Reshaping a nanobody against a thioredoxin family protein

The starting design was a nanobody that sat across a helix and a neighboring strand of its target, a thioredoxin family protein from Actinomycetota. All structures and outcomes here were computed, with no affinities measured.

Target sequence: MRIDLLHVADCPNLVVSRDRVVMALGRAGAAATVHEREVTTPEEAERSGMSGSPTILIDGLDPFRGAGPSLTCRLYRSGDTVEGAPPLDALIEAFTR

Starting nanobody: QVKLQESGGGLVQPGGSLRLSCASSVPVSSFLRTGWYRQAPGKQRELVAGIYRPGSTEYADSVKGRFTISRDDAKNTVFLQMNSLTTEDTAVYYCNAIVASERRFDQYWGQGTQVTVSS

Predicted complex (target, then binder):
Amino acid sequence: MRIDLLHVADCPNLVVSRDRVVMALGRAGAAATVHEREVTTPEEAERSGMSGSPTILIDGLDPFRGAGPSLTCRLYRSGDTVEGAPPLDALIEAFTR
Amino acid sequence: QVKLQESGGGLVQPGGSLRLSCASSVPVSSFLRTGWYRQAPGKQRELVAGIYRPGSTEYADSVKGRFTISRDDAKNTVFLQMNSLTTEDTAVYYCNAIVASERRFDQYWGQGTQVTVSS
Repeated sequence: MRIDLLHVADCPNLVVSRDRVVMALGRAGAAATVHEREVTTPEEAERSGMSGSPTILIDGLDPFRGAGPSLTCRLYRSGDTVEGAPPLDALIEAFTR
Repeated sequence: QVKLQESGGGLVQPGGSLRLSCASSVPVSSFLRTGWYRQAPGKQRELVAGIYRPGSTEYADSVKGRFTISRDDAKNTVFLQMNSLTTEDTAVYYCNAIVASERRFDQYWGQGTQVTVSS
């Protein structure tokens, strides 16, 4: 399984997103390689599939259904909370499939 | 290439103890995470314990208070101390590590060590 962690330069949510990817991979017991990729232009966002920073792709597909190419901060919803990083439980579920 | 080798498995009576070792070909201090997993016949592989680079740990509910994961940088080894073993702990135990390099991280698995708890 290939995972891409797409982000802009100096993304404030990169560290927490990286930590959650590591935790989710560990809890799912999934075999994967994670590639961190910095995306700097709208054209790169379009080509890479980055729908705001950060974006997670699993084998090239966005499990959270992004709203379209963007260099802006991405928001993730988990129940009543909204945050700038993918929720851990949702990542575990996505990596377990 | 990272190589992981488990050892310390074997046959033990209920209530007994074992210490599993996961020796690494590269410094364990470079691991983002190391985990112990187990798989009993006919069951899915499950997380037993994990240790993250900063030192925080996690445990499956079934092993909390009985098992302890630790990392020894000087010995280049991650340990799983297993106390108060029951027959439900019988499984093949696997070591896993998540290792960072450049702008990627990879997972590595050991070959596993058998733990059998039987009276």

Residues are numbered sequentially along each chain. The binder's L32, R33, Y52 and I98 gathered around V22 on the target helix, while its E58 formed a salt bridge with target R27. From the framework, Y37 and L47 reached target G26 and R27, respectively. The CDR3 loop followed the strand, with binder R103 and F105 making backbone hydrogen bonds to target E36 and V34. Each trial modified the best design so far, and every swap names a binder residue.

Trial 1, R104E in CDR3, was strongly disfavored by the calculation. Arginine had rested against target H35, whereas the glutamate variant could not be placed reliably. A negative charge near target E36 may have been unwelcome. The swap was dropped.

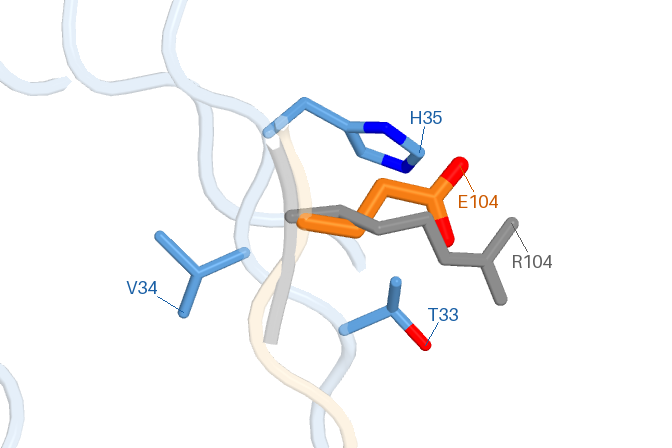
R104E beside target T33, V34 and H35, with the old side chain gray, the new one orange and target residues blue. Each close-up shows one of several predicted models, with close polar atoms joined by dashes; a bond that most other predictions lack is treated as absent in the text.

Trial 2 combined R33F, Y52T and F105Y, and was predicted to stabilize the complex. In CDR1, F33 added target M23 to its contacts with V22 and G26, a greasy patch suited to phenylalanine. In CDR2, the smaller T52 touched target D19 and M23. Y105 kept the backbone bond to target V34 and, now carrying a hydroxyl, hydrogen-bonded to E36. The pose also shifted, and binder Q107 lost its bond to target A30. No single swap could be credited, and all three were carried forward.

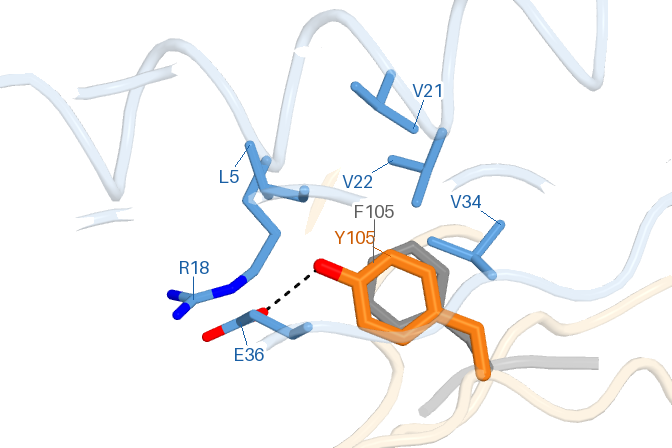
F105Y among target R18, V22, V34 and E36.

Trial 3, R103K, left predicted binding about the same. Both residues bonded to target E36 through the backbone, which probably made the side chain matter little. Arginine stayed.

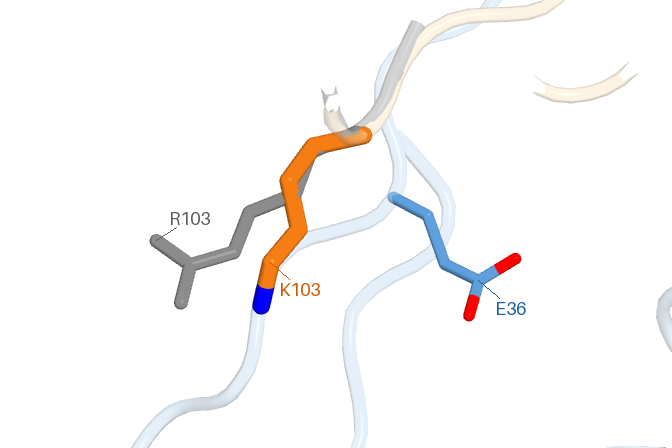
R103K next to target E36.

In trial 4, E58Q and R103G together were expected to enhance affinity. Q58 traded the salt bridge with target R27 for a hydrogen bond and also bonded to the backbone of M23. An amide can donate a hydrogen bond to a backbone carbonyl, which a charged carboxylate cannot, and that may have helped. G103 held the backbone link to target E36 without any side chain. Both swaps were kept.

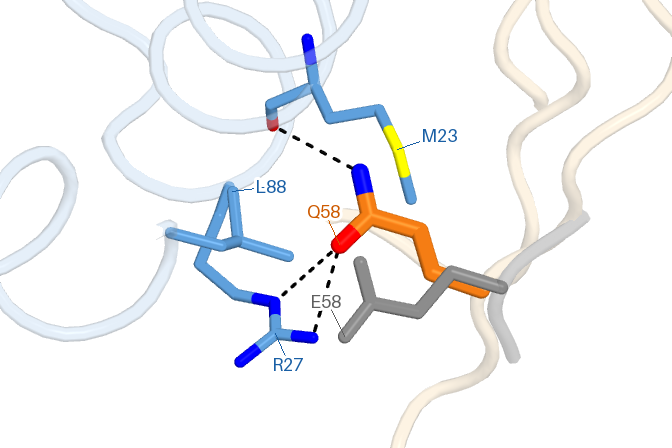
E58Q with target M23 and R27.

Trial 5 introduced S56Y, Q58Y and R104F, with no clear change in predicted affinity. Position 56 still only grazed the helix, and F104 lay against target H35 as arginine had. Y58 gave up glutamine's hydrogen bonds but leaned on target M23 and R27, perhaps an even exchange. None was adopted.

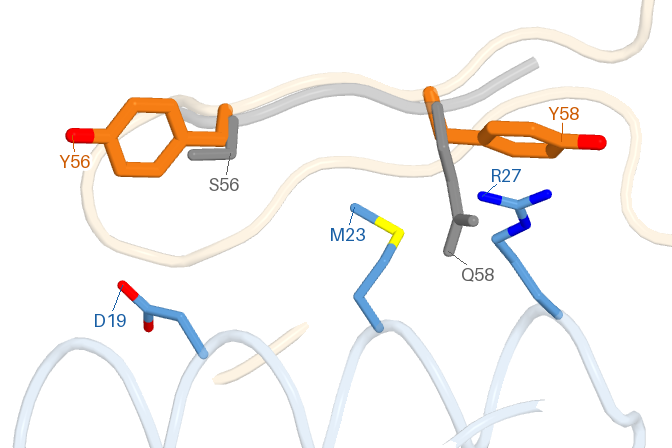
Q58Y and S56Y near target D19, M23 and R27.

Trial 6, with S56L, I98L and Y105W, was expected to be a much weaker binder. L56 remained peripheral, L98 still met target V22, and W105 preserved tyrosine's hydrogen bonds while adding target R18 and V21. These contacts did not explain the decline, and the variant was set aside.

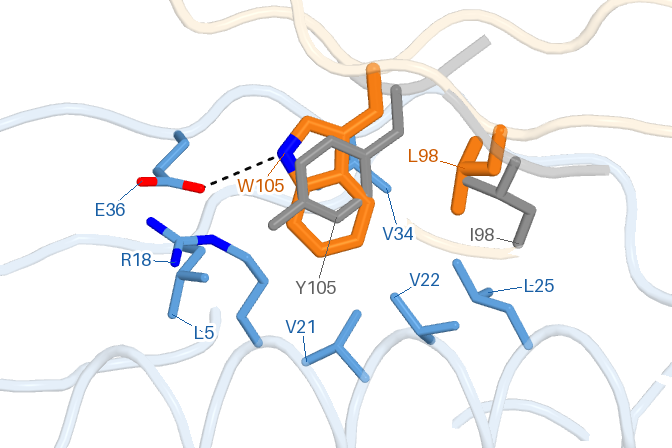
Y105W and I98L with target R18, V21, V22, V34 and E36.

Trial 7 paired Q58W with Y105I and was predicted to destabilize the complex greatly. W58 lay against target M23 and R27 without glutamine's hydrogen bonds. I105 held on to target V34 but lost V22 and E36, suggesting that it was too short to span helix and strand. Neither was kept.

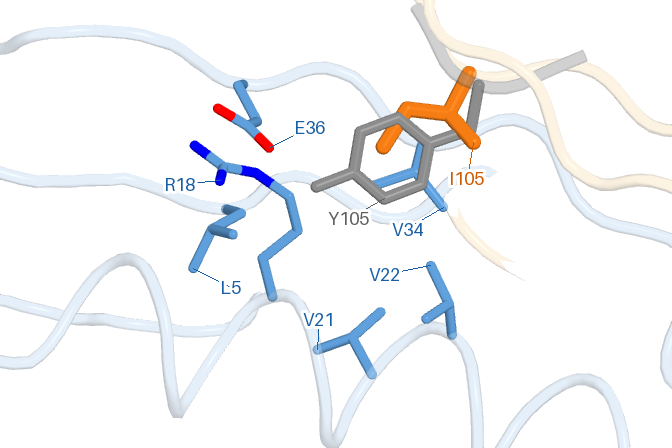
Y105I near target V22, V34 and E36.

Trial 8, Q58R with Y105S, was heavily disfavored by the calculation and discarded. No dependable binding arrangement emerged. Arginine may have been repelled by target R27, and serine lacked the ring that had lain against target V22 and V34.

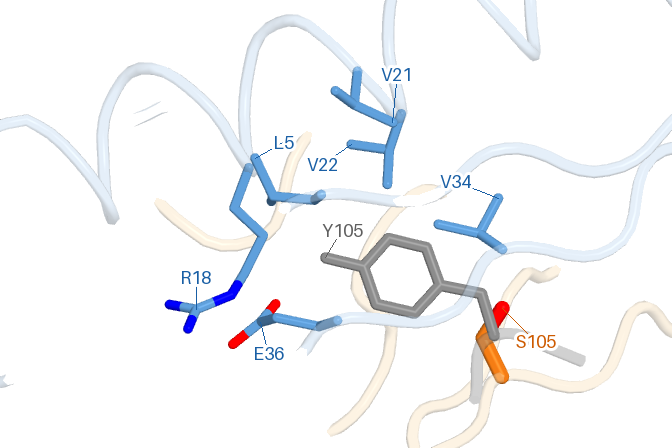
Y105S, laid onto the earlier design's pose, with target V22, V34 and E36.

In trial 9, Q58D and Y105F were expected to reduce affinity. D58 restored a salt bridge to target R27 but lost the bond to the M23 backbone. F105 remained well packed yet could not hydrogen-bond to target E36. Either missing bond could have mattered, so Q58 and Y105 stayed.

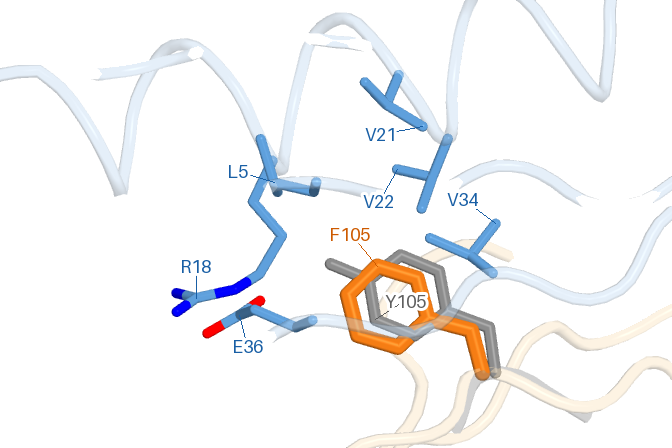
Y105F among target R18, V22, V34 and E36.

Trial 10, I98F alone, was predicted to destabilize the complex. The ring met target L25 instead of V22, and binder Q58 lost its bond to the target M23 backbone. Although contacts formed elsewhere, the change seemed to disturb the fit along the helix. Isoleucine remained.

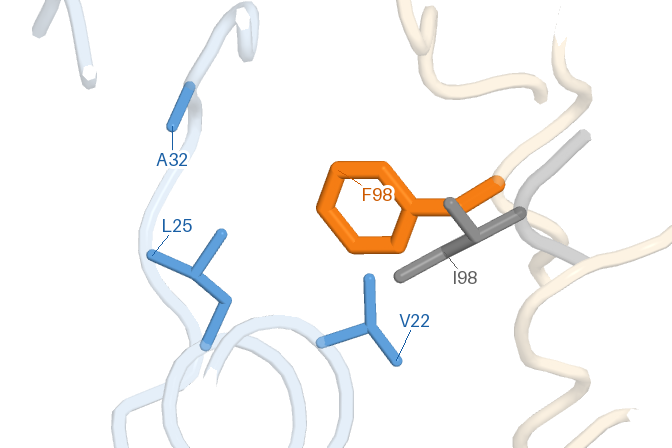
I98F beside target V22, L25 and A32.

Trial 11, T52I with I98Y, was roughly neutral in the calculation. I52 exchanged a hydrogen bond to target D19 for contact with V22, while binder R53 gained a salt bridge to D19. Y98 moved to target L25, as phenylalanine had, but also bonded to the backbones of A30 and A32. Gains and losses apparently canceled, and the best design so far stood.

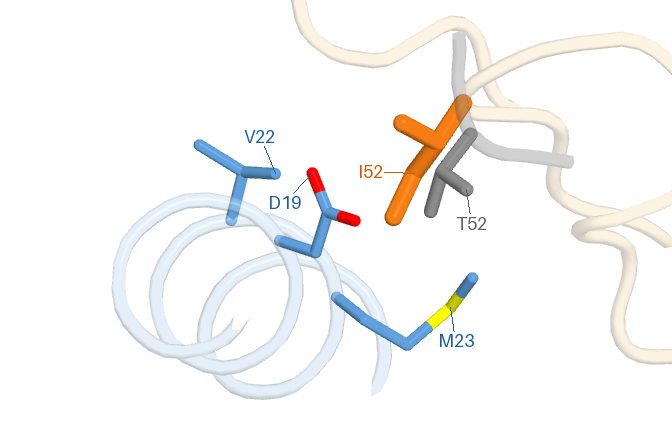
T52I with target D19, V22 and M23.

Trial 12, A100L in CDR3, was favored by the calculation. Alanine had made no lasting contact, whereas leucine reached target E36. Even glutamate has a nonpolar stretch that a hydrophobic neighbor can cover, which plausibly explained the gain. L100 was carried forward.

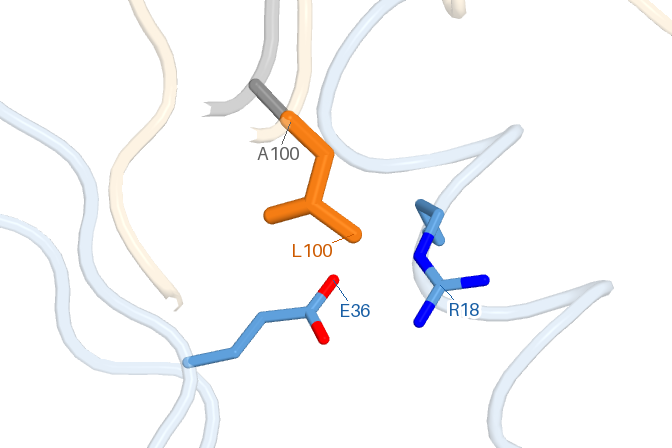
A100L near target R18 and E36.

Trial 13 combined R53D and I98R and was expected to be a weaker binder. Position 53 had no stable contact before or after. R98 only brushed target V22, L25, A32 and V34, a nonpolar surface ill suited to a charge, and binder L100 lost touch with target E36. Both swaps were dropped.

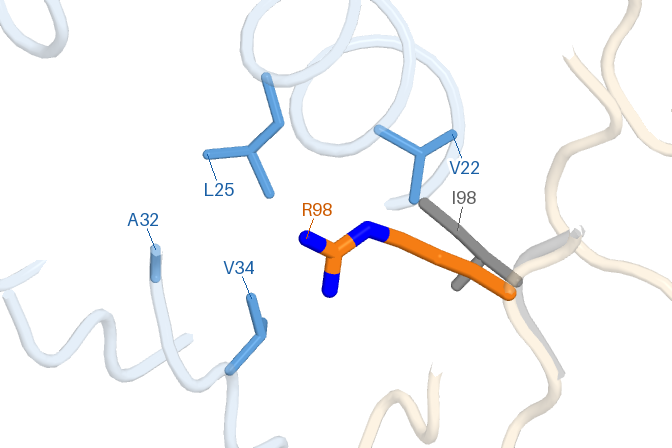
I98R among target V22, L25, A32 and V34.

In trial 14, R104H and Y105W were expected to reduce affinity. H104 stayed against target H35, and W105 again reached target R18 and V21. However, binder L32 and I98 both lost contact with target V22, so the larger ring may have displaced its neighbors. Neither swap was retained.

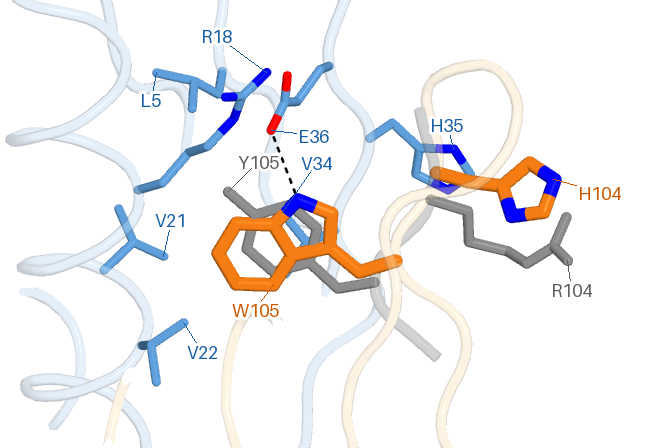
Y105W and R104H with target R18, V21, V22, V34, H35 and E36.

Trial 15, Y105V alone, was predicted to destabilize the complex severely and was rejected. Tyrosine had touched target V22, V34 and E36, but with valine the binder found no convincing position. The ring's reach and its hydroxyl were probably both missed.

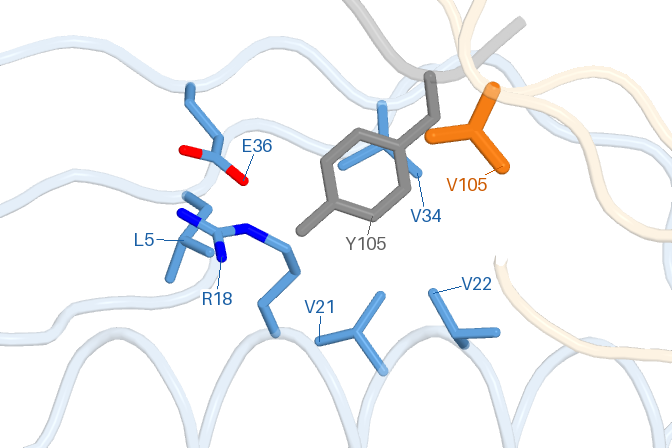
Y105V beside target V22, V34 and E36.

Trial 16 paired P54T with R104W and was expected to be a stronger binder. T54 kept proline's contact with target D19 and added a hydrogen bond that proline could not donate. The broad ring of W104 extended from target H35 to T33 and R2. Either gain may have outweighed binder L32 losing its helix contacts, and both swaps were kept.

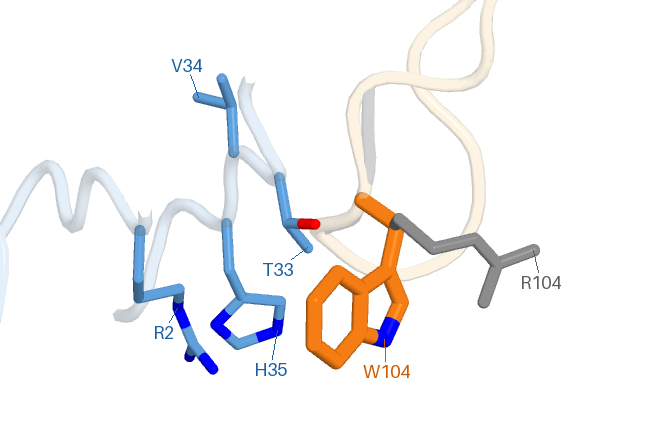
R104W with target R2, T33 and H35.

Trial 17, G103D with Y105E, was strongly disfavored by the calculation. D103 lost the backbone bond to target E36, and E105 made no persistent contact. Binder L100 also let go of E36, and binder W104 of target R2. Repulsion between the new acids and E36 may have loosened the loop, and neither was kept.

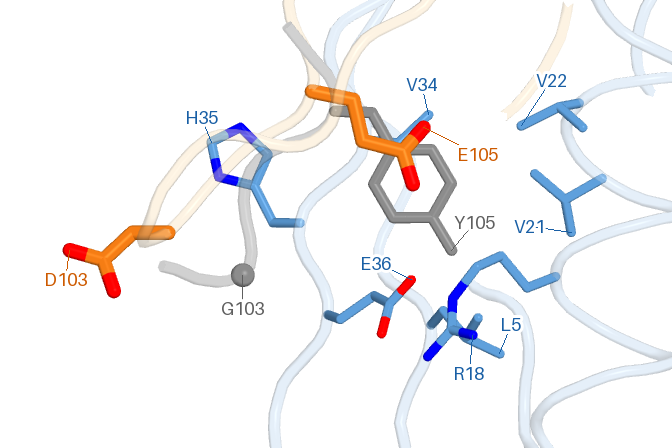
Y105E and G103D near target V22, V34, H35 and E36.

The best design overall came from trial 16 and carried R33F, Y52T, P54T, E58Q, A100L, R103G, R104W and F105Y. It had a confidently predicted interface and was expected to be a much stronger binder than the start.

Final nanobody: QVKLQESGGGLVQPGGSLRLSCASSVPVSSFLFTGWYRQAPGKQRELVAGITRTGSTQYADSVKGRFTISRDDAKNTVFLQMNSLTTEDTAVYYCNAIVLSEGWYDQYWGQGTQVTVSS

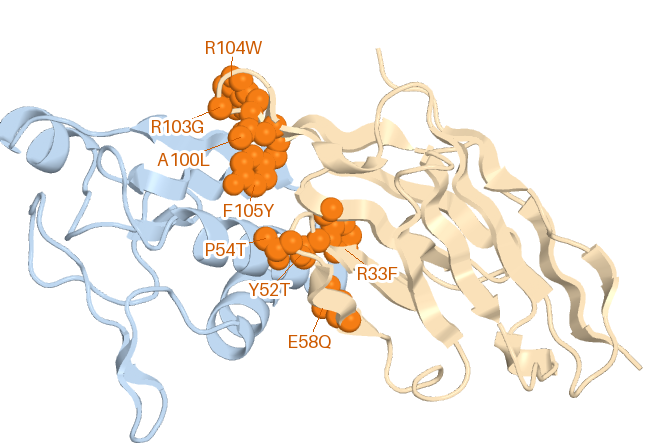
The whole final complex, with the target pale blue, the binder pale orange and side chains that differ from the start as orange spheres.

Against this target, the predictions favored gripping the helix and strand together. On the helix, that meant hydrophobic binder residues F33 and I98 on target V22, flanked by neutral hydrogen-bonding side chains: T52 and T54 for target D19, and Q58 for the target M23 backbone. Along the strand, they favored backbone pairing through binder positions 103 and 105, leucine at 100 against target E36, and a broad ring at 104. Tyrosine at 105 appeared central, bridging target V22 and V34 while bonding to E36. Of the retained swaps, only A100L was tested alone.

The calculations argued against small or nonaromatic residues at binder position 105, glutamate at 104 and phenylalanine at 98. With less certainty, because other swaps came along, they also argued against tryptophan at 105, aspartate at 103 and arginine at 98.